Biochemist: This site on a lipocalin family protein from Flavobacterium sp. is mostly loop, mixing small hydrophobic side chains with polar and acidic ones. How does a nanobody cover the greasy parts while satisfying the polar groups?

The target: MKNIILLFFSFVLISSCSSTSEEVAVDQSEVGTWRLIEVLTDPGDGSGTFQPVVSSKTVTFETNGTVRCLGNLCNLSITSSPQTTGTYSRNTRSITTSNCNQLQLTYEITADELIINYPFIETCKSKYVRIQ

The starting nanobody: QVQLVESGGGLVQAGGSLRLSCAASGSIGLILWMGWYRQAPGKQRELVATITSRGSTNYADSVKGRFTISRDNAKNTVYLQMNSLKPEDTAVYYCRHVELDDDGPYYYWGQGTQVTVSS

Structure prediction before any mutation:
Amino acid sequence: MKNIILLFFSFVLISSCSSTSEEVAVDQSEVGTWRLIEVLTDPGDGSGTFQPVVSSKTVTFETNGTVRCLGNLCNLSITSSPQTTGTYSRNTRSITTSNCNQLQLTYEITADELIINYPFIETCKSKYVRIQ
Amino acid sequence: QVQLVESGGGLVQAGGSLRLSCAASGSIGLILWMGWYRQAPGKQRELVATITSRGSTNYADSVKGRFTISRDNAKNTVYLQMNSLKPEDTAVYYCRHVELDDDGPYYYWGQGTQVTVSS
Repeated sequence: MKNIILLFFSFVLISSCSSTSEEVAVDQSEVGTWRLIEVLTDPGDGSGTFQPVVSSKTVTFETNGTVRCLGNLCNLSITSSPQTTGTYSRNTRSITTSNCNQLQLTYEITADELIINYPFIETCKSKYVRIQ
Repeated sequence: QVQLVESGGGLVQAGGSLRLSCAASGSIGLILWMGWYRQAPGKQRELVATITSRGSTNYADSVKGRFTISRDNAKNTVYLQMNSLKPEDTAVYYCRHVELDDDGPYYYWGQGTQVTVSS
């Protein structure tokens, strides 16, 4: 609640721009810190939708190729501990986790939203908003 | 930590109606969505209907217009109203809850309730 109020009053992230040049820059710049806002678990037919969560979980993409997560990078849990890590590849839009048997995730960036896709039998995705 | 119990199944003539209930008990977390699945003999389990935490619904094409999913949050219960039943609806019906807590998503199933539609 304490830090969520400050972040929730910043509507800049929700009103993200969509110009062609800005889309290319956002598409090429995953670097920064992102906070979890929604999760999707599909029921088996592609009809799943993102559902909102209240979470302090973050992922930070660093310029050195490291991903740091306050929370468990390997699943859709909403807690912001423990800290977990991985590495990412911009060329493949992928994250390799440092734990959980080197689970490989993919990600997409559209405007100010980051989607992480989990390679599970049922489709699972998490959605983050940029906070840095 | 969550147990799901289905009820309301039985034998009904074609054209008839049944209402299934699925009561959840235990340490119920944040519900992402709930649903009904069914499995006929010799077939794979298939999705019938879902309802999200915000009340949005989705249905398999084979049941649209005949089946209605709903929920009662005070009773931690999800329902499936089945109207205009056909012999092809004969199956074991399973309730599913998908919940999110501190360790990630949890997928719970009920034990199933038999629905038999006679011609």

Structural biologist: All structures and outcomes here are computed, not measured, with each effect resting on how a predicted interface is rated. Numbering runs sequentially along each chain, without an antibody scheme. Mutations are always in the nanobody, and each variant is compared with the parent sequence, the best so far.

Biochemist: Take aspartate in place of Ser53 in CDR2, with lysine in place of Arg96 in CDR3.

Structural biologist: Ser53 grazes the target's Gln51, and Arg96 forms a salt bridge with its Glu122. The variant ranks far lower, with no reliable placement on the target. Lysine may not reproduce arginine's bridge, but the added acid could equally be responsible.

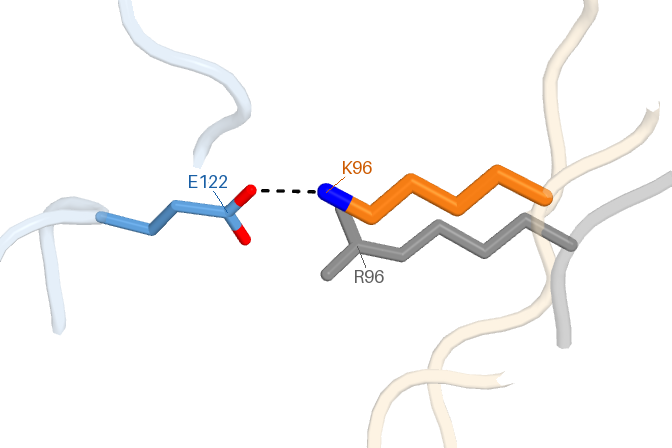
Lysine in place of Arg96 near Glu122, with the old side chain gray, the new one orange and target residues blue. Each close-up shows one of several predicted models, with close polar atoms joined by dashes; the text goes by what most predictions agree on, which may be fewer bonds.

Biochemist: What about asparagine in place of Leu32 and leucine in place of Trp33, in CDR1?

Structural biologist: Leu32 rests against the target's Val39, while Trp33 hydrogen-bonds to its Thr41 and covers its Pro43. The modelled interaction gets much weaker, and the arrangement becomes uncertain. Losing either hydrophobic cover or the indole's hydrogen bonding could explain it.

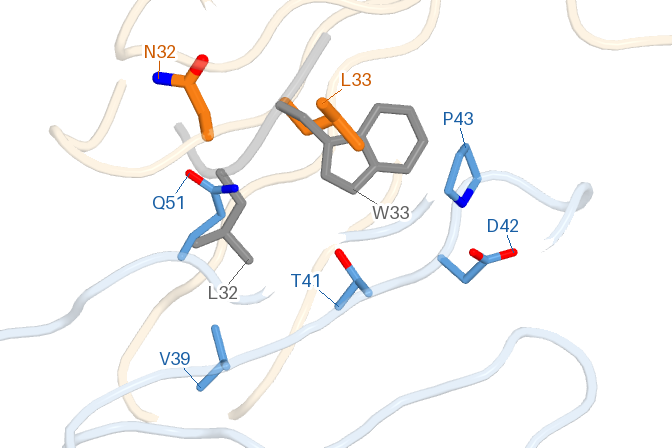
Asn32 and Leu33, overlaid on the parent's pose, near the target's Val39, Thr41 and Pro43.

Biochemist: And lysine in place of Arg54?

Structural biologist: This CDR2 arginine lies against the target's Pro52. The ranking is essentially unchanged. Lysine keeps that contact, probably through its similar aliphatic stem, and the nanobody's Leu30 settles against the target's Val53. The parent stays.

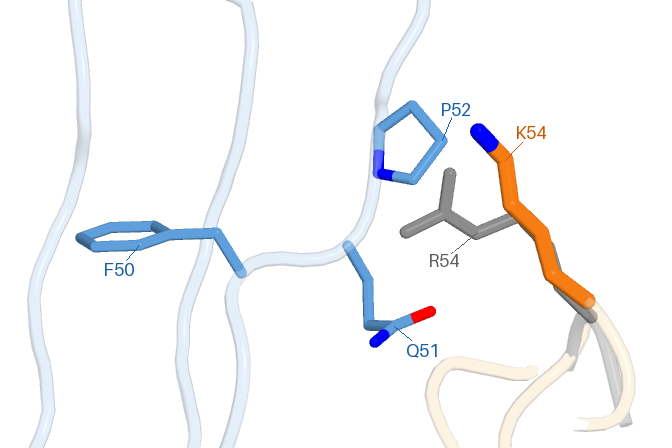
Lysine in place of Arg54 beside the target's Phe50, Gln51 and Pro52.

Biochemist: Serine in place of Thr50, with proline in place of Ser53?

Structural biologist: In CDR2, Thr50 meets the target's Pro43 and Ser53 brushes its Gln51. The pair is predicted to impair binding severely, leaving no dependable pose. Serine lacks threonine's methyl group and proline constrains the backbone; either might matter.

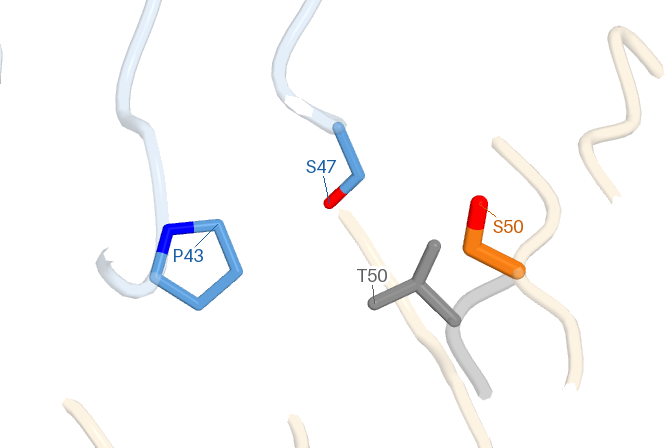
Serine in place of Thr50 near the target's Pro43 and Ser47.

Biochemist: Tyrosine in place of Trp33, with asparagine in place of Asp101?

Structural biologist: Trp33 engages the target's Thr41 and Pro43, while Asp101 in CDR3 skims its Ser77 and Ile78. Affinity is expected to drop sharply, and no clear pose emerges. Both Trp33 replacements suggest that the indole's shape and donor position matter, although neither comes alone.

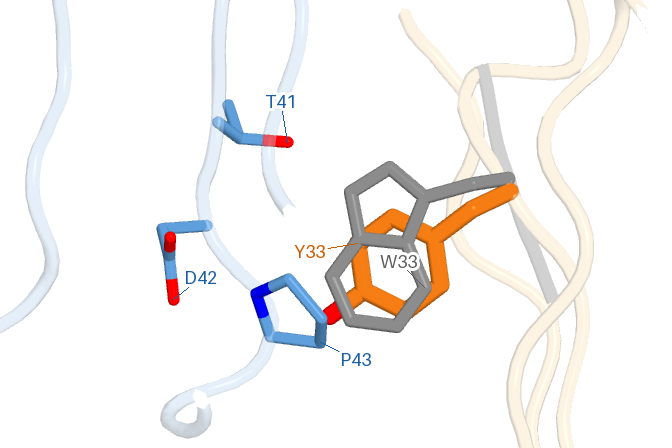
Tyrosine in place of Trp33 beside the target's Thr41, Asp42 and Pro43.

Biochemist: How do threonine in place of Ser53 and asparagine in place of Arg54 fare?

Structural biologist: The originals lightly touch the target's Gln51 and lean on its Pro52, respectively. The modelled interaction holds about steady, so the parent remains. Both new residues just reach Gln51, and the nanobody's Asp102 gains a backbone hydrogen bond with the target's Ser77. The Pro52 contact seems dispensable here.

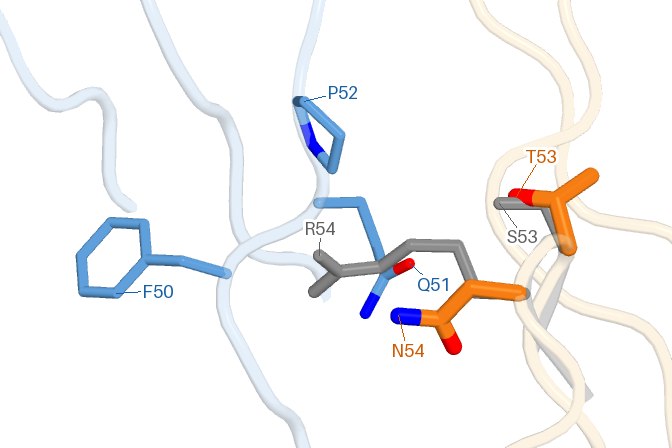
Thr53 and Asn54 alongside the target's Phe50, Gln51 and Pro52.

Biochemist: Arginine in place of Leu32?

Structural biologist: Leu32 covers the target's Val39. This single mutation ranks far lower and leaves the pose unresolved. Like the earlier asparagine, arginine probably brings too much polarity to a hydrophobic spot.

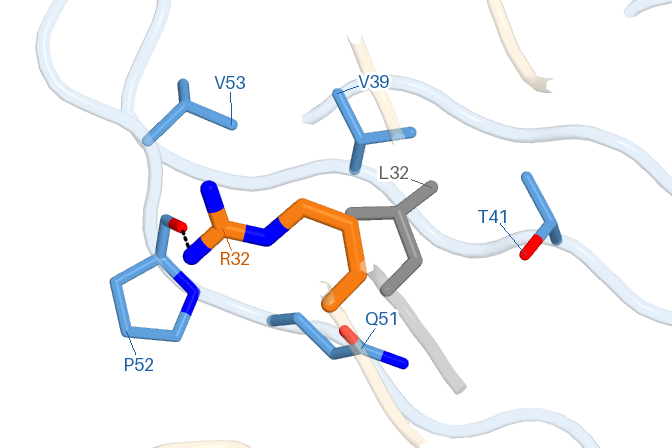
Arginine in place of Leu32 near the target's Val39, Thr41 and Val53.

Biochemist: Leucine in place of Asn58, plus glycine in place of Leu100?

Structural biologist: Asn58 in CDR2 hydrogen-bonds to the target's Ser47, and Leu100 in CDR3 nestles among its Val39, Leu76 and Ile78. Predicted binding suffers badly, with no trustworthy placement. A polar partner and a hydrophobic plug disappear together, so the cost cannot be apportioned.

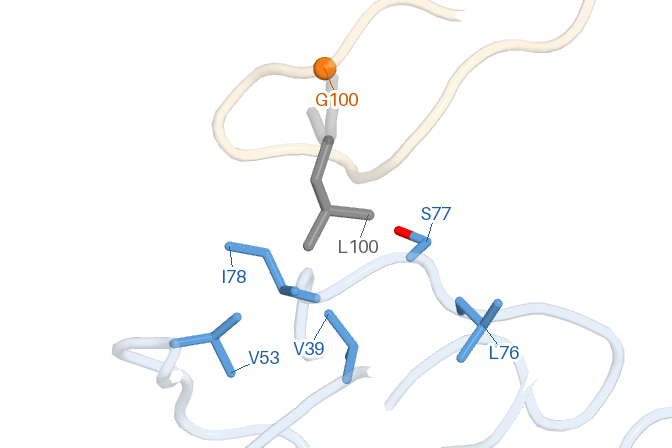
Glycine in place of Leu100 facing the target's Val39, Leu76 and Ile78.

Biochemist: Isoleucine in place of both Leu30 and Leu100?

Structural biologist: Leu30 in CDR1 grazes the target's Val53, while Leu100 occupies that hydrophobic patch. This is predicted to improve binding and becomes the parent sequence. Ile100 keeps leucine's partners, and Ile30 brushes the target's Pro52 and Ile78. The nanobody's Asp101 gains a backbone-to-backbone hydrogen bond with Ile78, and its Tyr107 meets the target's Thr41. Branching nearer the backbone may settle CDR3, though neither mutation is isolated.

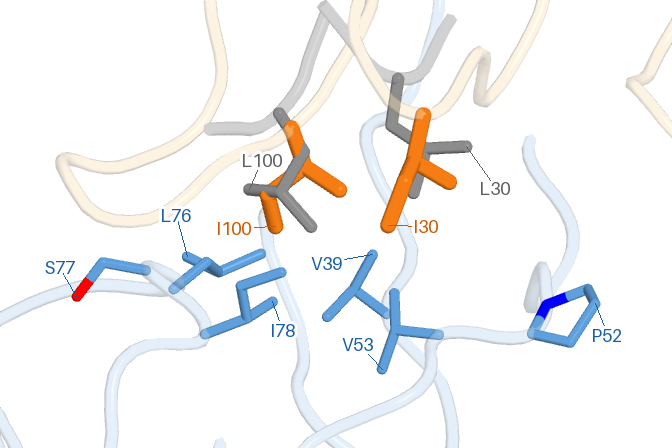
Ile30 and Ile100 near the target's Val39, Pro52, Leu76 and Ile78.

Biochemist: Tyrosine in place of Asp103 and valine in place of Pro105?

Structural biologist: In this parent's CDR3, Asp103 skims the target's Asn75 and Ser77, and Pro105 sits against its Leu76. The modelled interaction gets stronger, and both mutations carry forward. Tyr103 makes a backbone hydrogen bond with Asn75, Val105 spans the target's Thr41 and Leu76, and the nanobody's Ile100 now reaches the target's Val53 too. Fuller hydrophobic packing may help, as may shedding an acid near an acidic target.

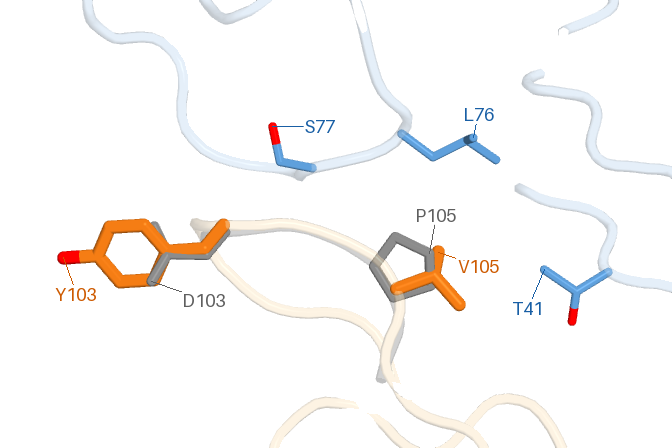
Tyr103 and Val105 near the target's Thr41, Leu76 and Ser77.

Biochemist: Valine in place of Ile30?

Structural biologist: Ile30 only fringes the target's Pro52, Val54 and Ile78. Expected affinity hardly moves, and isoleucine stays. Valine makes no lasting contact, and the nanobody's Asn58 loses a hydrogen bond to the target's Asp45. Position 30 appears peripheral.

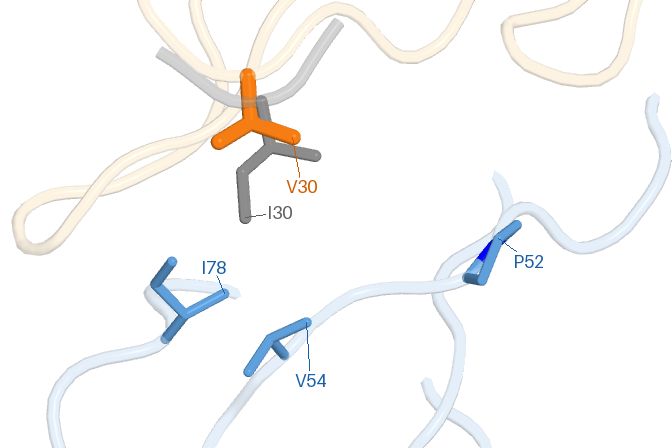
Valine in place of Ile30 near the target's Pro52, Val54 and Ile78.

Biochemist: Tyrosine in place of Val105?

Structural biologist: Val105 fits against the target's Thr41 and Leu76. The mutation is expected to reduce affinity greatly, and no credible pose remains. A space that accepts proline or valine is probably too tight for tyrosine.

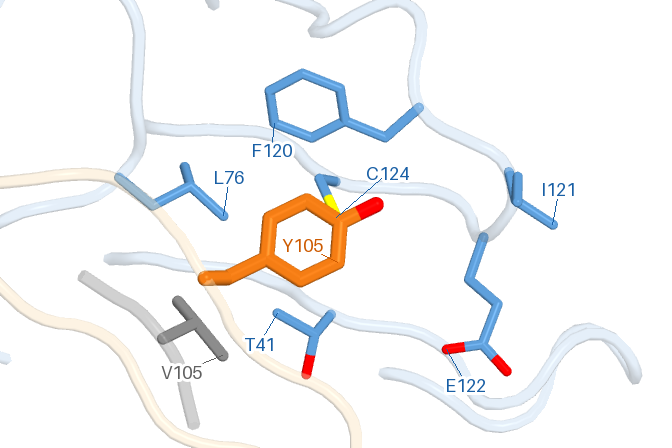
Tyrosine in place of Val105 among the target's Thr41, Leu76, Phe120 and Glu122.

Biochemist: Leucine in place of Ile100, with isoleucine in place of Tyr107?

Structural biologist: Ile100 contacts the target's Val39, Val53, Leu76 and Ile78; Tyr107, also in CDR3, touches its Thr41. This variant ranks far lower, its placement uncertain. Leucine supports a pose in the starting design, so the lost aromatic ring or the altered CDR3 context may contribute.

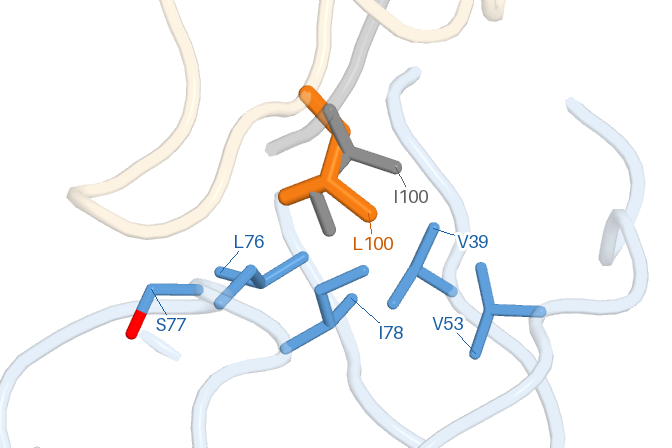
Leucine in place of Ile100 amid the target's Val39, Val53, Leu76 and Ile78.

Biochemist: Aspartate in place of Ser53, with asparagine in place of Asp102?

Structural biologist: Ser53 now hydrogen-bonds to the target's Gln51, and Asp102 in CDR3 lies against its Thr79. The modelled interaction weakens drastically, without a settled pose. Both variants carrying Asp53 fare poorly, suggesting that an acid is unwelcome there, but each has another mutation.

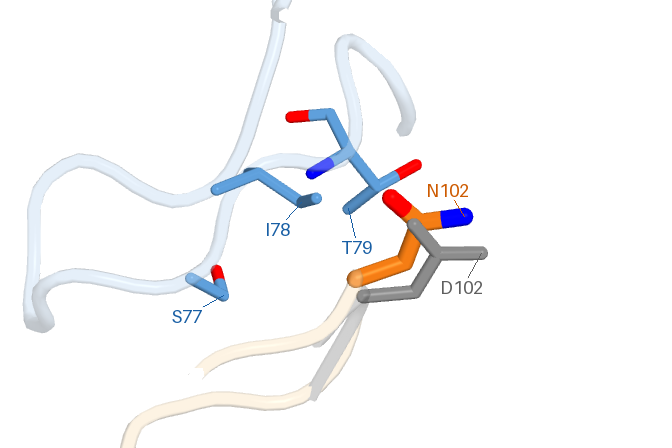
Asparagine in place of Asp102, overlaid on the parent's pose, near the target's Ser77, Ile78 and Thr79.

Biochemist: Glycine in place of Arg54, with leucine in place of Ile100?

Structural biologist: Arg54 rests on the target's Pro52, and Ile100 fills the hydrophobic patch. Together the mutations are predicted to impair binding heavily. Gly54 merely grazes the target's Gln51, and Leu100 keeps its Leu76 and Ile78 but loses Val39 and Val53. Hydrogen bonds from the nanobody's Ser53, Asn58 and Asp101 also vanish. Isoleucine probably fits the patch better, although glycine could loosen CDR2.

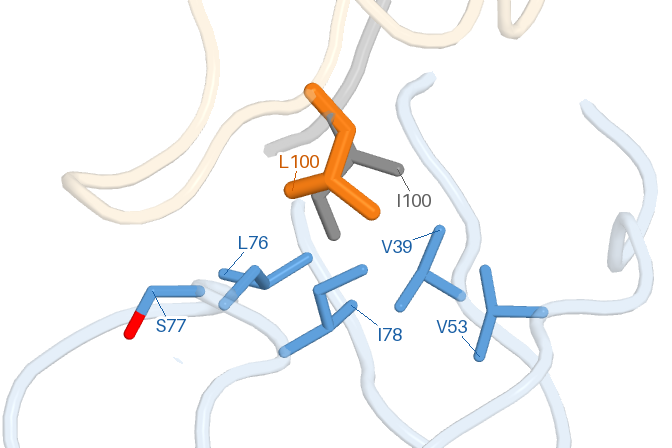
Leucine in place of Ile100 facing the target's Val39, Val53, Leu76 and Ile78.

Biochemist: Asparagine in place of Tyr106?

Structural biologist: This CDR3 tyrosine has no persistent target contact. The variant ranks higher and becomes the parent. Asn106 also stays clear of the target. The nanobody's Ser53 gains a backbone hydrogen bond with the target's Gln51, while Tyr103, Val105 and Tyr107 lose their contacts with the target's Asn75, Leu76 and Thr41, respectively. These shifts do not readily explain the gain.

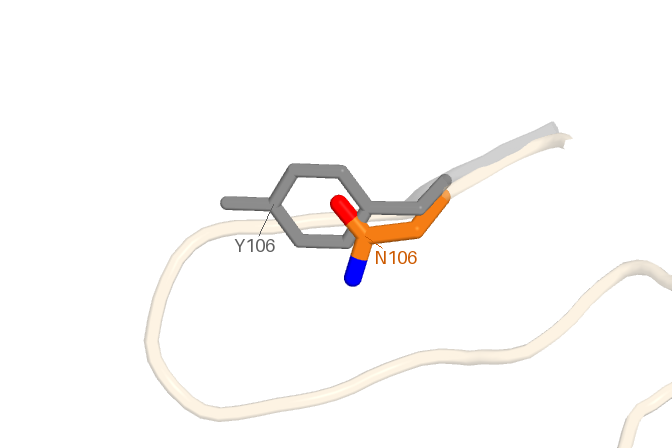
Asparagine in place of Tyr106, with no target residue close enough to draw.

Biochemist: Which design comes out best overall?

Structural biologist: That one, carrying Ile30, Ile100, Tyr103, Val105 and Asn106. It ranks far higher than the start, and its interface is confidently predicted.

Its sequence: QVQLVESGGGLVQAGGSLRLSCAASGSIGIILWMGWYRQAPGKQRELVATITSRGSTNYADSVKGRFTISRDNAKNTVYLQMNSLKPEDTAVYYCRHVEIDDYGVNYYWGQGTQVTVSS

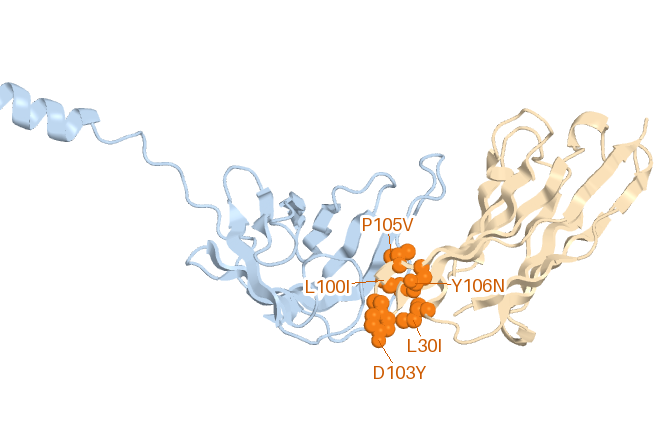
The final complex, with the target pale blue, the nanobody pale orange and side chains that differ from the start as orange spheres.

Biochemist: So what does this target want from a binder?

Structural biologist: The predictions favor a branched hydrophobe, apparently best as isoleucine, at nanobody position 100, filling the target's Val39, Val53, Leu76 and Ile78 patch. Beside it, Asp101 pairs backbones with Ile78, and compact Val105 meets the target's Thr41.

They also favor Trp33 hydrogen-bonding to Thr41 and enclosing the target's Pro43 along with the nanobody's Thr50 and framework Tyr37 and Leu47. Small, neutral polar side chains suit CDR2: Ser53 for the target's Gln51, and Asn58 for its Asp45 and Ser47. Arg54 ends up in a salt bridge with the target's Glu38, though positions 54 and 30 tolerate some change.

The predictions argue against arginine at nanobody position 32 and a bulky ring at 105. Less certainly, since those mutations come paired, they discourage replacing Trp33, an acid or proline at 53, and giving up isoleucine at 100.